Reshaping a small helical binder for a zinc uptake regulator

The target, a Fur family zinc uptake transcriptional regulator from Alphaproteobacteria: MMSVFAHHTHDFASDPDAALAAADAFFQKTGVRFTPLRRRVFEIILRAGKPIGAYDILERLRDHGKIAAPISVYRVLDFLIEQRFVHRLATINAYMACVTPEDPHAAQFLICQTCGSVTEISDPAIDKAIAEGAKSANFRVAYPLVEIMGVCADCARKTD

The starting binder, a 63-residue miniprotein: MKITEAELQEIEQFFEEIMEELYEAYKRYRKRNGKPSPEAERFADEIMRALERAFDRIEEEYQ

This is the structural model for those sequences.
Amino acid sequence: MMSVFAHHTHDFASDPDAALAAADAFFQKTGVRFTPLRRRVFEIILRAGKPIGAYDILERLRDHGKIAAPISVYRVLDFLIEQRFVHRLATINAYMACVTPEDPHAAQFLICQTCGSVTEISDPAIDKAIAEGAKSANFRVAYPLVEIMGVCADCARKTD
Amino acid sequence: MKITEAELQEIEQFFEEIMEELYEAYKRYRKRNGKPSPEAERFADEIMRALERAFDRIEEEYQ
């Protein structure tokens, strides 16, 4: 049985080169165009190692001599989210790479209010609870996206 | 709604200029004051996203 506090051993965000190669293969297989800009923005998000805002992405693109129009970058972000390679974390207004892009199921994010760290989990018990609640309202869930604010273990030890 | 290709190009240029000015304003603010509050960054991002999506809707109507 999967642990409630899941630890992902196949975290693509921890190996950006492997994640980029997987994305290249995915888009070649599906025939969807993975343009140099799409690839570069995804790479920036992967290598950030933490959630990154759109304005910081724009800055990093321009540091390398390429002048990407803001509208193009936002279109790329929408593309990456639609393909489920990237999540937008609305509560902290940032983007991060999907840990399990090959598995299109619900993601739950634990966001530390103290240090800003983010842990993605995929707990079936949470998915079941959402489905049961939605069923009582005759609501069909397409996919849930859950952002949970709290305090991470490291920060809790510091304030204990 | 039907718009010409020339009209679409003009609208695209206009949106690009607006979004570029917003980004430049953010950079000037950040240089002078440091990173904006999370709320200020969220609103700035929401404006940019709204502009991008408004243009995408117009572009869809071109066809």

The site centres on two helical stretches of the target. One presents Tyr55 and Leu58 beside charged Asp56, Glu59 and Arg62. The other presents Pro70, Ile71 and Tyr74 beside Arg75 and Asp78. Nearby, a strand and loop region carries Arg88, Thr91, Ile92 and Asn93. The binder lays two helices across this surface.

Every structure here, and every gain, loss or tie, is computed rather than measured. Each step swaps one or two binder residues and is compared with the current lead, the best design up to that point.

Does putting tyrosine in place of both Glu41 and Glu52 damage the interface?

Result: No, it likely benefits binding, and this becomes the current lead. Glu41, on the second helix, offered only a backbone hydrogen bond to the target's Asn93. Tyr41 lies against the target's Gly53 and Tyr55 and hydrogen bonds to the Ala54 backbone. Further along, Glu52 sat near the target's Asp78, negative against negative. Tyr52 hydrogen bonds to that aspartate while still covering Ile71, Tyr74 and Arg75. Both changes make chemical sense, but neither can be credited alone.

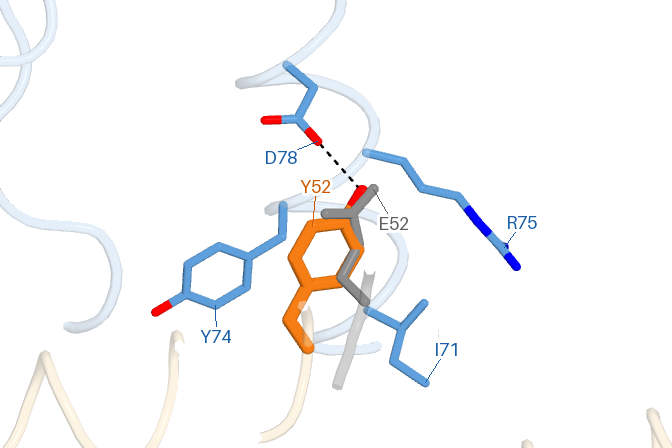
Tyrosine in place of Glu52 near the target's Ile71, Tyr74, Arg75 and Asp78, with the old side chain gray, the new one orange and target residues blue. These views use one predicted model apiece and draw its polar contacts as dashes; only those that persist from model to model count as bonds in the text.

Does leucine in place of Arg42 leave binding intact?

Result: Yes, predicted binding is essentially untouched, and the lead stays. Arg42, on the second helix, only grazes the target's Thr91 and Asn93. Leucine rests against Ile92 and Asn93, but this nonpolar contact brings no evident gain.

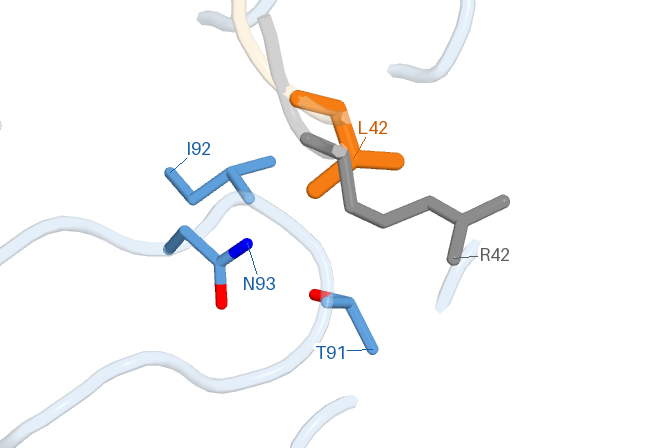
Leucine in place of Arg42, with the target's Thr91, Ile92 and Asn93.

What is the outcome of phenylalanine in place of Met48 together with tryptophan in place of Glu59?

Result: Impaired predicted binding, so the pair is dropped. Both sit on the second helix. Phe48 keeps methionine's contacts with the target's Tyr55 and Tyr74 and adds Ala54 and Pro70. Trp59, however, only brushes the target's Arg75, where glutamate made a salt bridge. The lost charge pair or crowding by the new ring at 48 could be responsible.

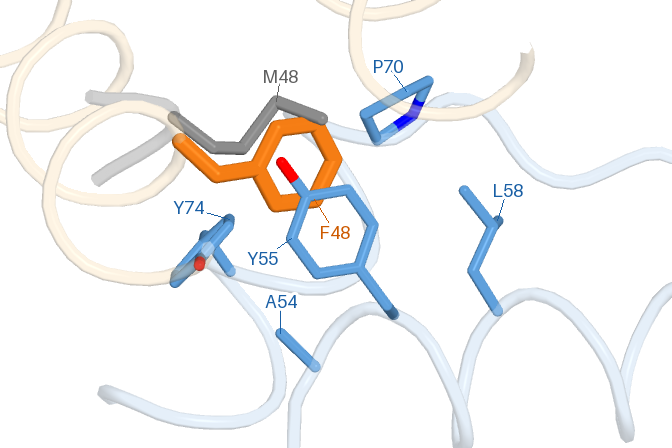
Phenylalanine in place of Met48, with the target's Ala54, Tyr55, Leu58, Pro70 and Tyr74.

How does isoleucine in place of Met19 look for binding?

Result: Poor; predicted binding deteriorates sharply, and Met19 stays. From the first helix, methionine reaches across the target's Pro70, Ile71 and Tyr74. Isoleucine touches only Pro70. It is also hydrophobic, but shorter and branched near the backbone, so it probably cannot fill the same space.

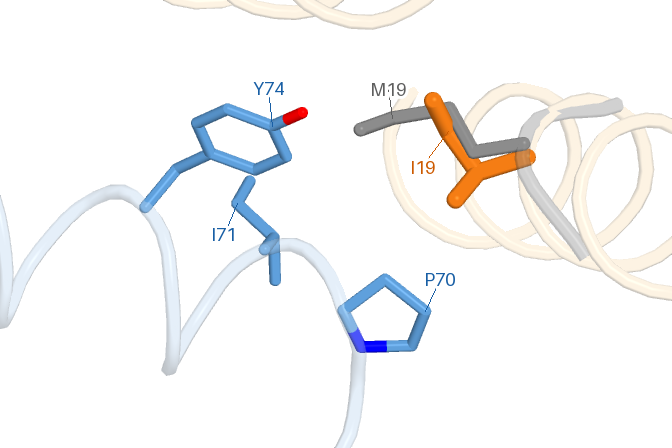
Isoleucine in place of Met19, with the target's Pro70, Ile71 and Tyr74.

Does tryptophan in place of Phe15 harm the interface?

Result: Yes, binding likely suffers, and the swap is dropped. Phe15, on the first helix, just reaches the target's Ile71, while tryptophan finds no lasting contact. So small a loss hardly explains the result. The larger ring may disturb the binder's own packing.

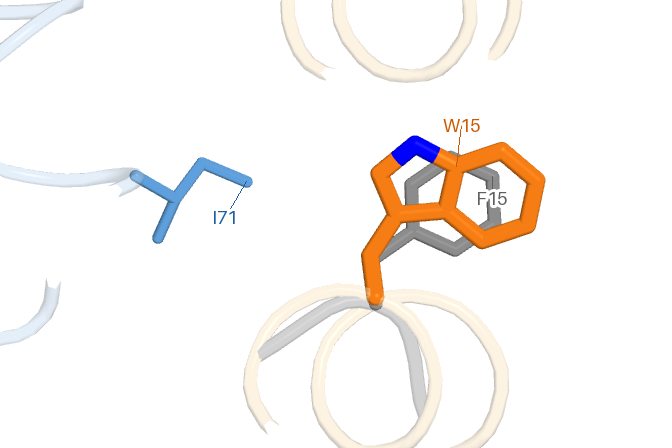
Tryptophan in place of Phe15, with the target's Ile71.

Does binding survive leucine in place of Tyr52?

Result: Yes, it is predicted to be about the same, and the lead keeps its tyrosine. Leucine still covers the target's Ile71, Tyr74 and Arg75 but gives up the hydrogen bond to Asp78. That bond therefore looks dispensable, and an uncharged side chain that packs well may be enough.

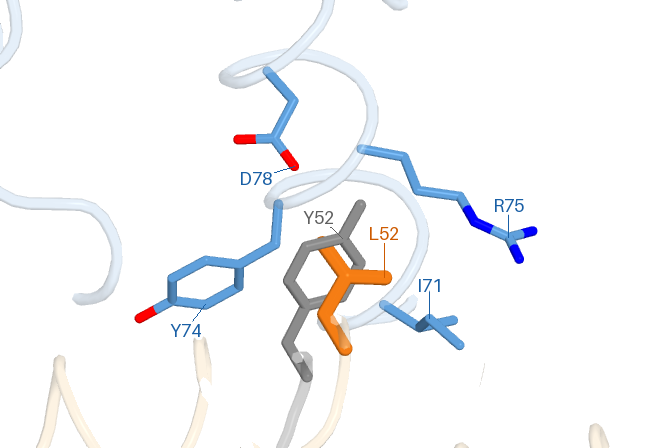
Leucine in place of Tyr52, with the target's Ile71, Tyr74, Arg75 and Asp78.

How would we characterise the effect of lysine in place of both Glu12 and Phe55?

Result: Impaired binding is predicted, and neither swap is kept. On the first helix, Glu12 forms a salt bridge with the target's Arg75, whereas Lys12 has no stable partner. On the second, Lys55 touches the target's Ile71 as phenylalanine did, but brings a positive charge close to Arg75. Both swaps plausibly work against that arginine, though their shares are unknown.

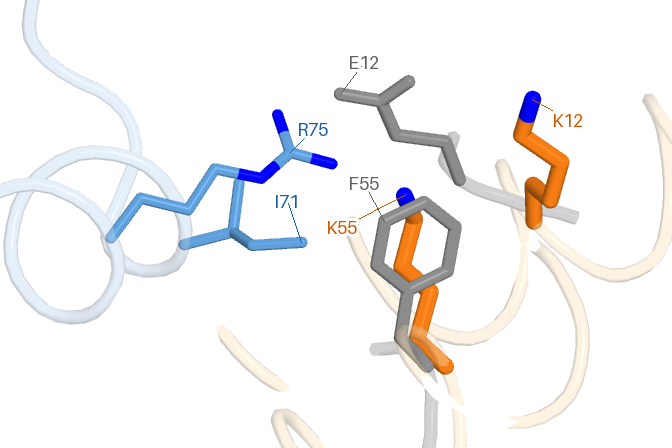
Lysines in place of Phe55 and Glu12, with the target's Ile71 and Arg75.

How does phenylalanine in place of Met19 look?

Result: Poor; binding is expected to weaken, so methionine remains. The ring meets the target's Pro70 and Ile71 but misses Tyr74. Phenylalanine costs less than isoleucine did, yet its bulk does not seem to replace the reach of a flexible chain.

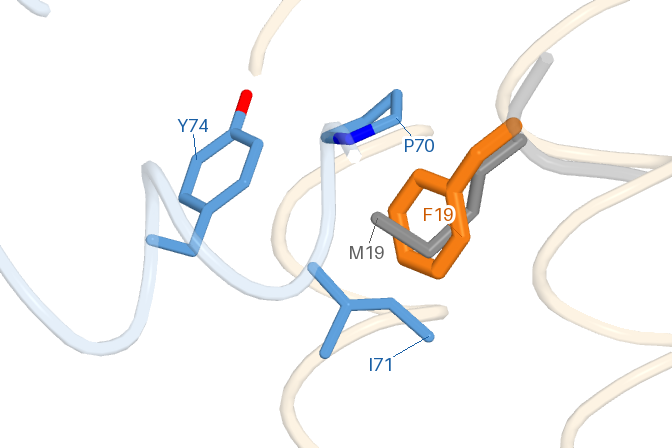
Phenylalanine in place of Met19, with the target's Pro70, Ile71 and Tyr74.

Does asparagine in place of Glu46 damage the interface?

Result: No, it likely benefits binding, and this design becomes the current lead. Glu46, on the second helix, hardly meets the target's Asn93. Asparagine hydrogen bonds to it, and the binder's Arg42 settles against it too. A short, neutral amide can both donate and accept hydrogen bonds, which may make it a better partner for another asparagine.

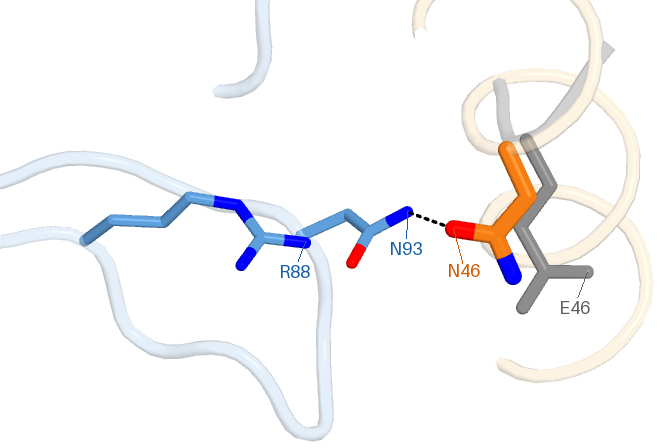
Asparagine in place of Glu46, with the target's Arg88 and Asn93.

Does tyrosine in place of Met19, along with leucine in place of Asp45, leave binding intact?

Result: No, it greatly impairs predicted binding, and both are discarded. Tyr19 touches the target's Pro70 and hydrogen bonds to Tyr74, but lets go of Ile71. On the second helix, Asp45 hydrogen bonds to the target's Tyr74 and Asn93. Leucine adds contact with Gly53 and Ala54 but can bond to Asn93 only through its backbone. Either swap, or both, could account for the drop.

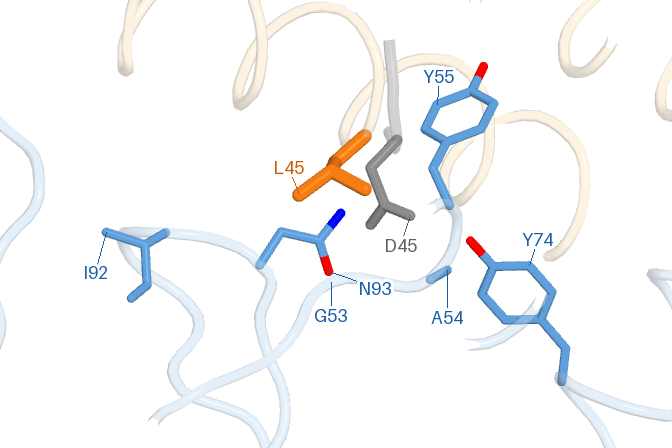
Leucine in place of Asp45, with the target's Gly53, Ala54, Tyr55, Tyr74, Ile92 and Asn93.

What is the outcome of asparagine in place of Asp45?

Result: Unchanged predicted binding, so the lead retains aspartate. Asparagine gives up the hydrogen bond to the target's Tyr74 but forms others with the backbone of Ala54 and Tyr55, and it stays against Asn93. The negative charge appears unnecessary when a similar polar group can find partners.

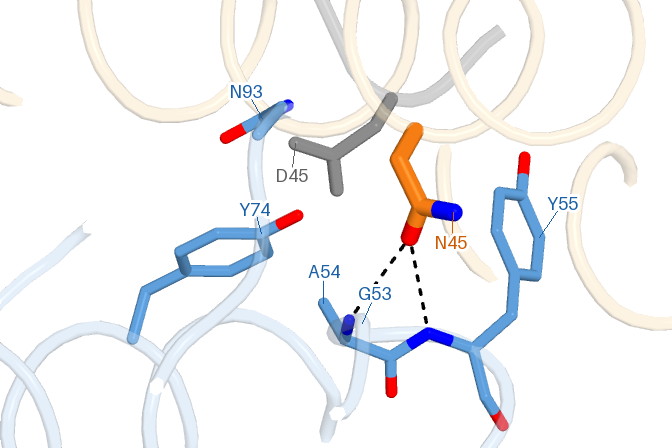
Asparagine in place of Asp45, with the target's Gly53, Ala54, Tyr55, Tyr74 and Asn93.

How does isoleucine in place of Met19 look when paired with asparagine in place of Asp45?

Result: Poor; modelled binding falls steeply, and the pair is set aside. Asn45 again bonds to the target's backbone at Ala54 and Tyr55, while Ile19 again keeps Pro70 and loses Ile71 and Tyr74. Since the asparagine was harmless alone and the isoleucine costly, position 19 is the likely cause.

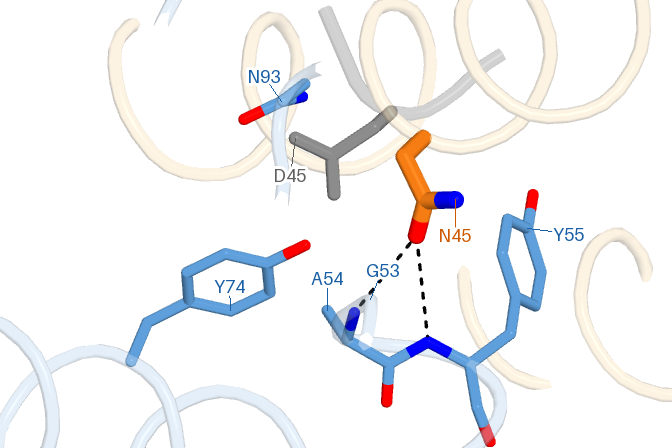
Asparagine in place of Asp45, with the target's Gly53, Ala54, Tyr55, Tyr74 and Asn93.

Does leucine in place of Pro38 hurt the interface?

Result: No, binding likely benefits, and this becomes the current lead. Near the start of the second helix, proline touches the target's Thr114. Leucine instead meets Ile92, a natural hydrophobic partner. The binder's Tyr41 also gains contact with the target's Asn93, and Arg42 now bonds to that residue through its side chain instead of its backbone. The gain may come from this whole end seating better.

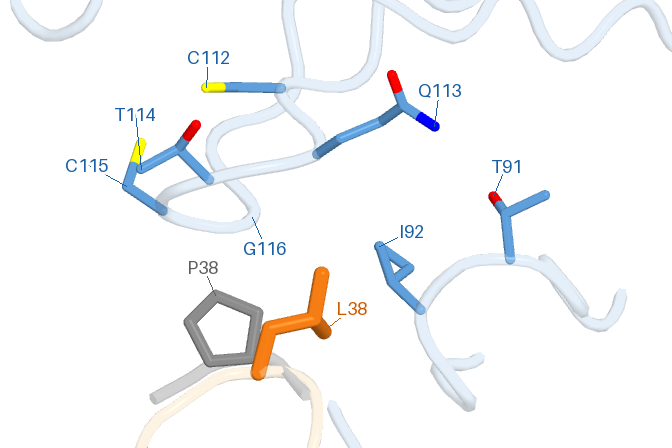
Leucine in place of Pro38, with target residues including Thr91, Ile92 and Thr114.

Does phenylalanine in place of Tyr26 leave binding intact?

Result: Yes, it is essentially untouched in the prediction, and the lead stays. Either ring leans from the first helix onto the target's Tyr55, which suggests that the hydroxyl adds little.

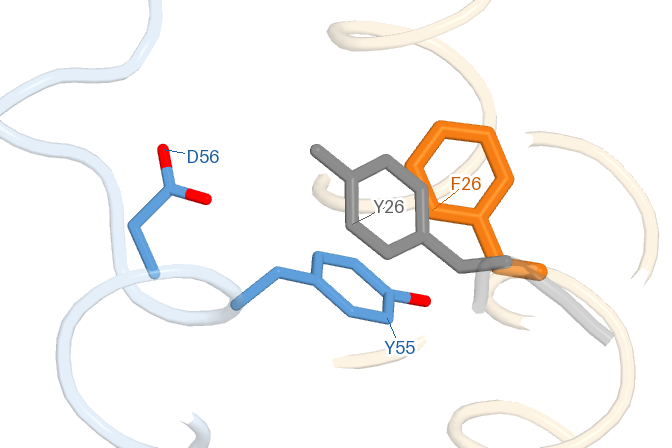
Phenylalanine in place of Tyr26, with the target's Tyr55 and Asp56.

What is the outcome of isoleucine in place of Met19 combined with phenylalanine in place of Tyr26?

Result: Severely impaired predicted binding, so neither is kept. Phe26 holds its contact with the target's Tyr55. Ile19 reaches the target's Pro70 and Ile71 this time but still misses Tyr74, and the binder's Tyr41 loses its hold on the target's Ala54 and Tyr55. With Phe26 neutral by itself, the evidence again points to isoleucine.

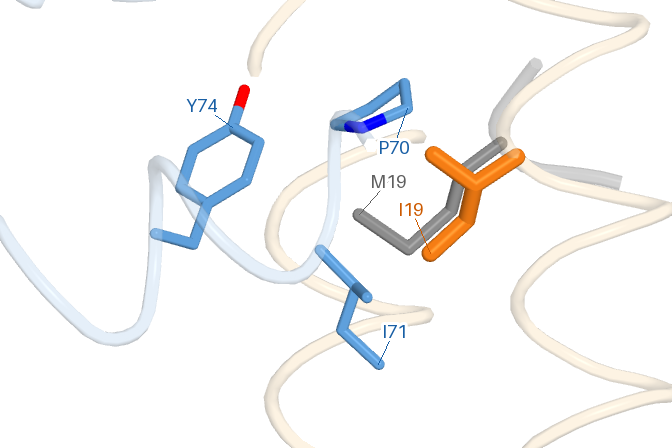
Isoleucine in place of Met19, with the target's Pro70, Ile71 and Tyr74.

How does lysine in place of Arg30 look for binding?

Result: Unremarkable, with predicted binding unchanged, so arginine stays. Late in the first helix, either residue forms salt bridges with the target's Asp56 and Glu59. Both seem able to supply the positive charge that suits this acidic patch.

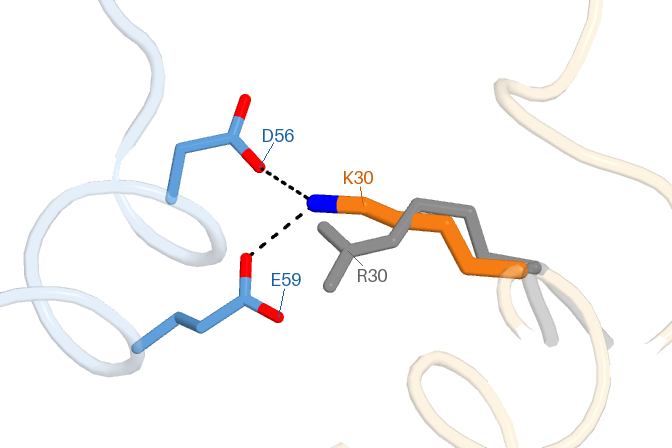
Lysine in place of Arg30, with the target's Asp56 and Glu59.

Does asparagine in place of Tyr62 damage the interface?

Result: No, binding likely holds, and the lead is unchanged. This position lies at the far end of the binder's second helix, where neither side chain keeps up any contact with the target.

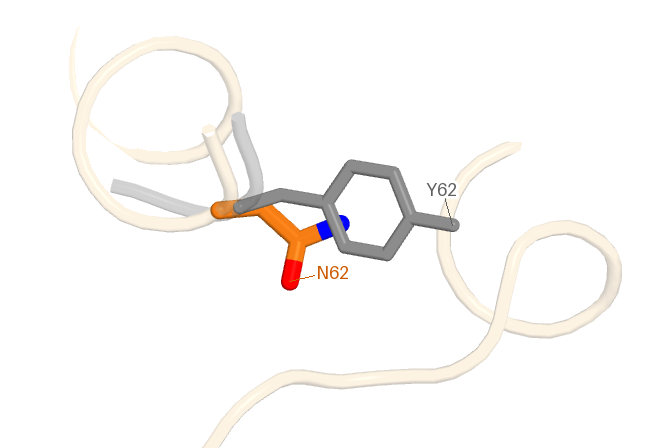
Asparagine in place of Tyr62, with no target residue close enough to draw.

The best design overall carries leucine in place of Pro38, tyrosine in place of Glu41 and Glu52, and asparagine in place of Glu46. It is predicted to bind far better than the start, with a confidently modelled interface.

Its sequence: MKITEAELQEIEQFFEEIMEELYEAYKRYRKRNGKPSLEAYRFADNIMRALYRAFDRIEEEYQ

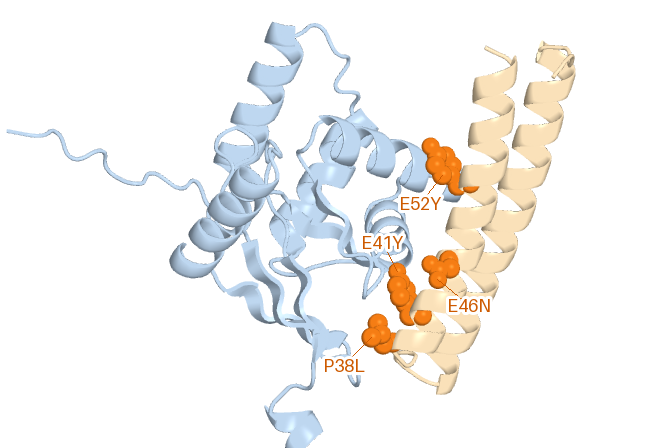
The whole final complex, with the target pale blue, the binder pale orange and the side chains that differ from the start as orange spheres.

So what does this target want? The predictions favor a long, flexible, nonpolar side chain at binder position 19. Of the residues tried, only methionine spans the target's Pro70, Ile71 and Tyr74, and every design without it fares worse. The binder's Met48 and Tyr23 add packing around the target's Tyr55, as does a ring at 26, with or without its hydroxyl. At 52, tyrosine and leucine serve about equally.

Toward the target's Ile92 and Asn93, the predictions favor leucine at binder position 38 and asparagine at 46, with a small polar residue, aspartate or asparagine, at 45. Tyrosine fits at 41, although its contribution is never separated from that of Tyr52. Around the edges, the favored designs keep a positive residue at binder position 30 facing the target's Asp56 and Glu59, and acidic residues facing its Arg62 and Arg75.

The predictions argue against branched or aromatic replacements for Met19 and against tryptophan at 15. From paired swaps, they also caution against positive charge near the target's Arg75, leucine at binder position 45, and bulky rings at 48 and 59 together.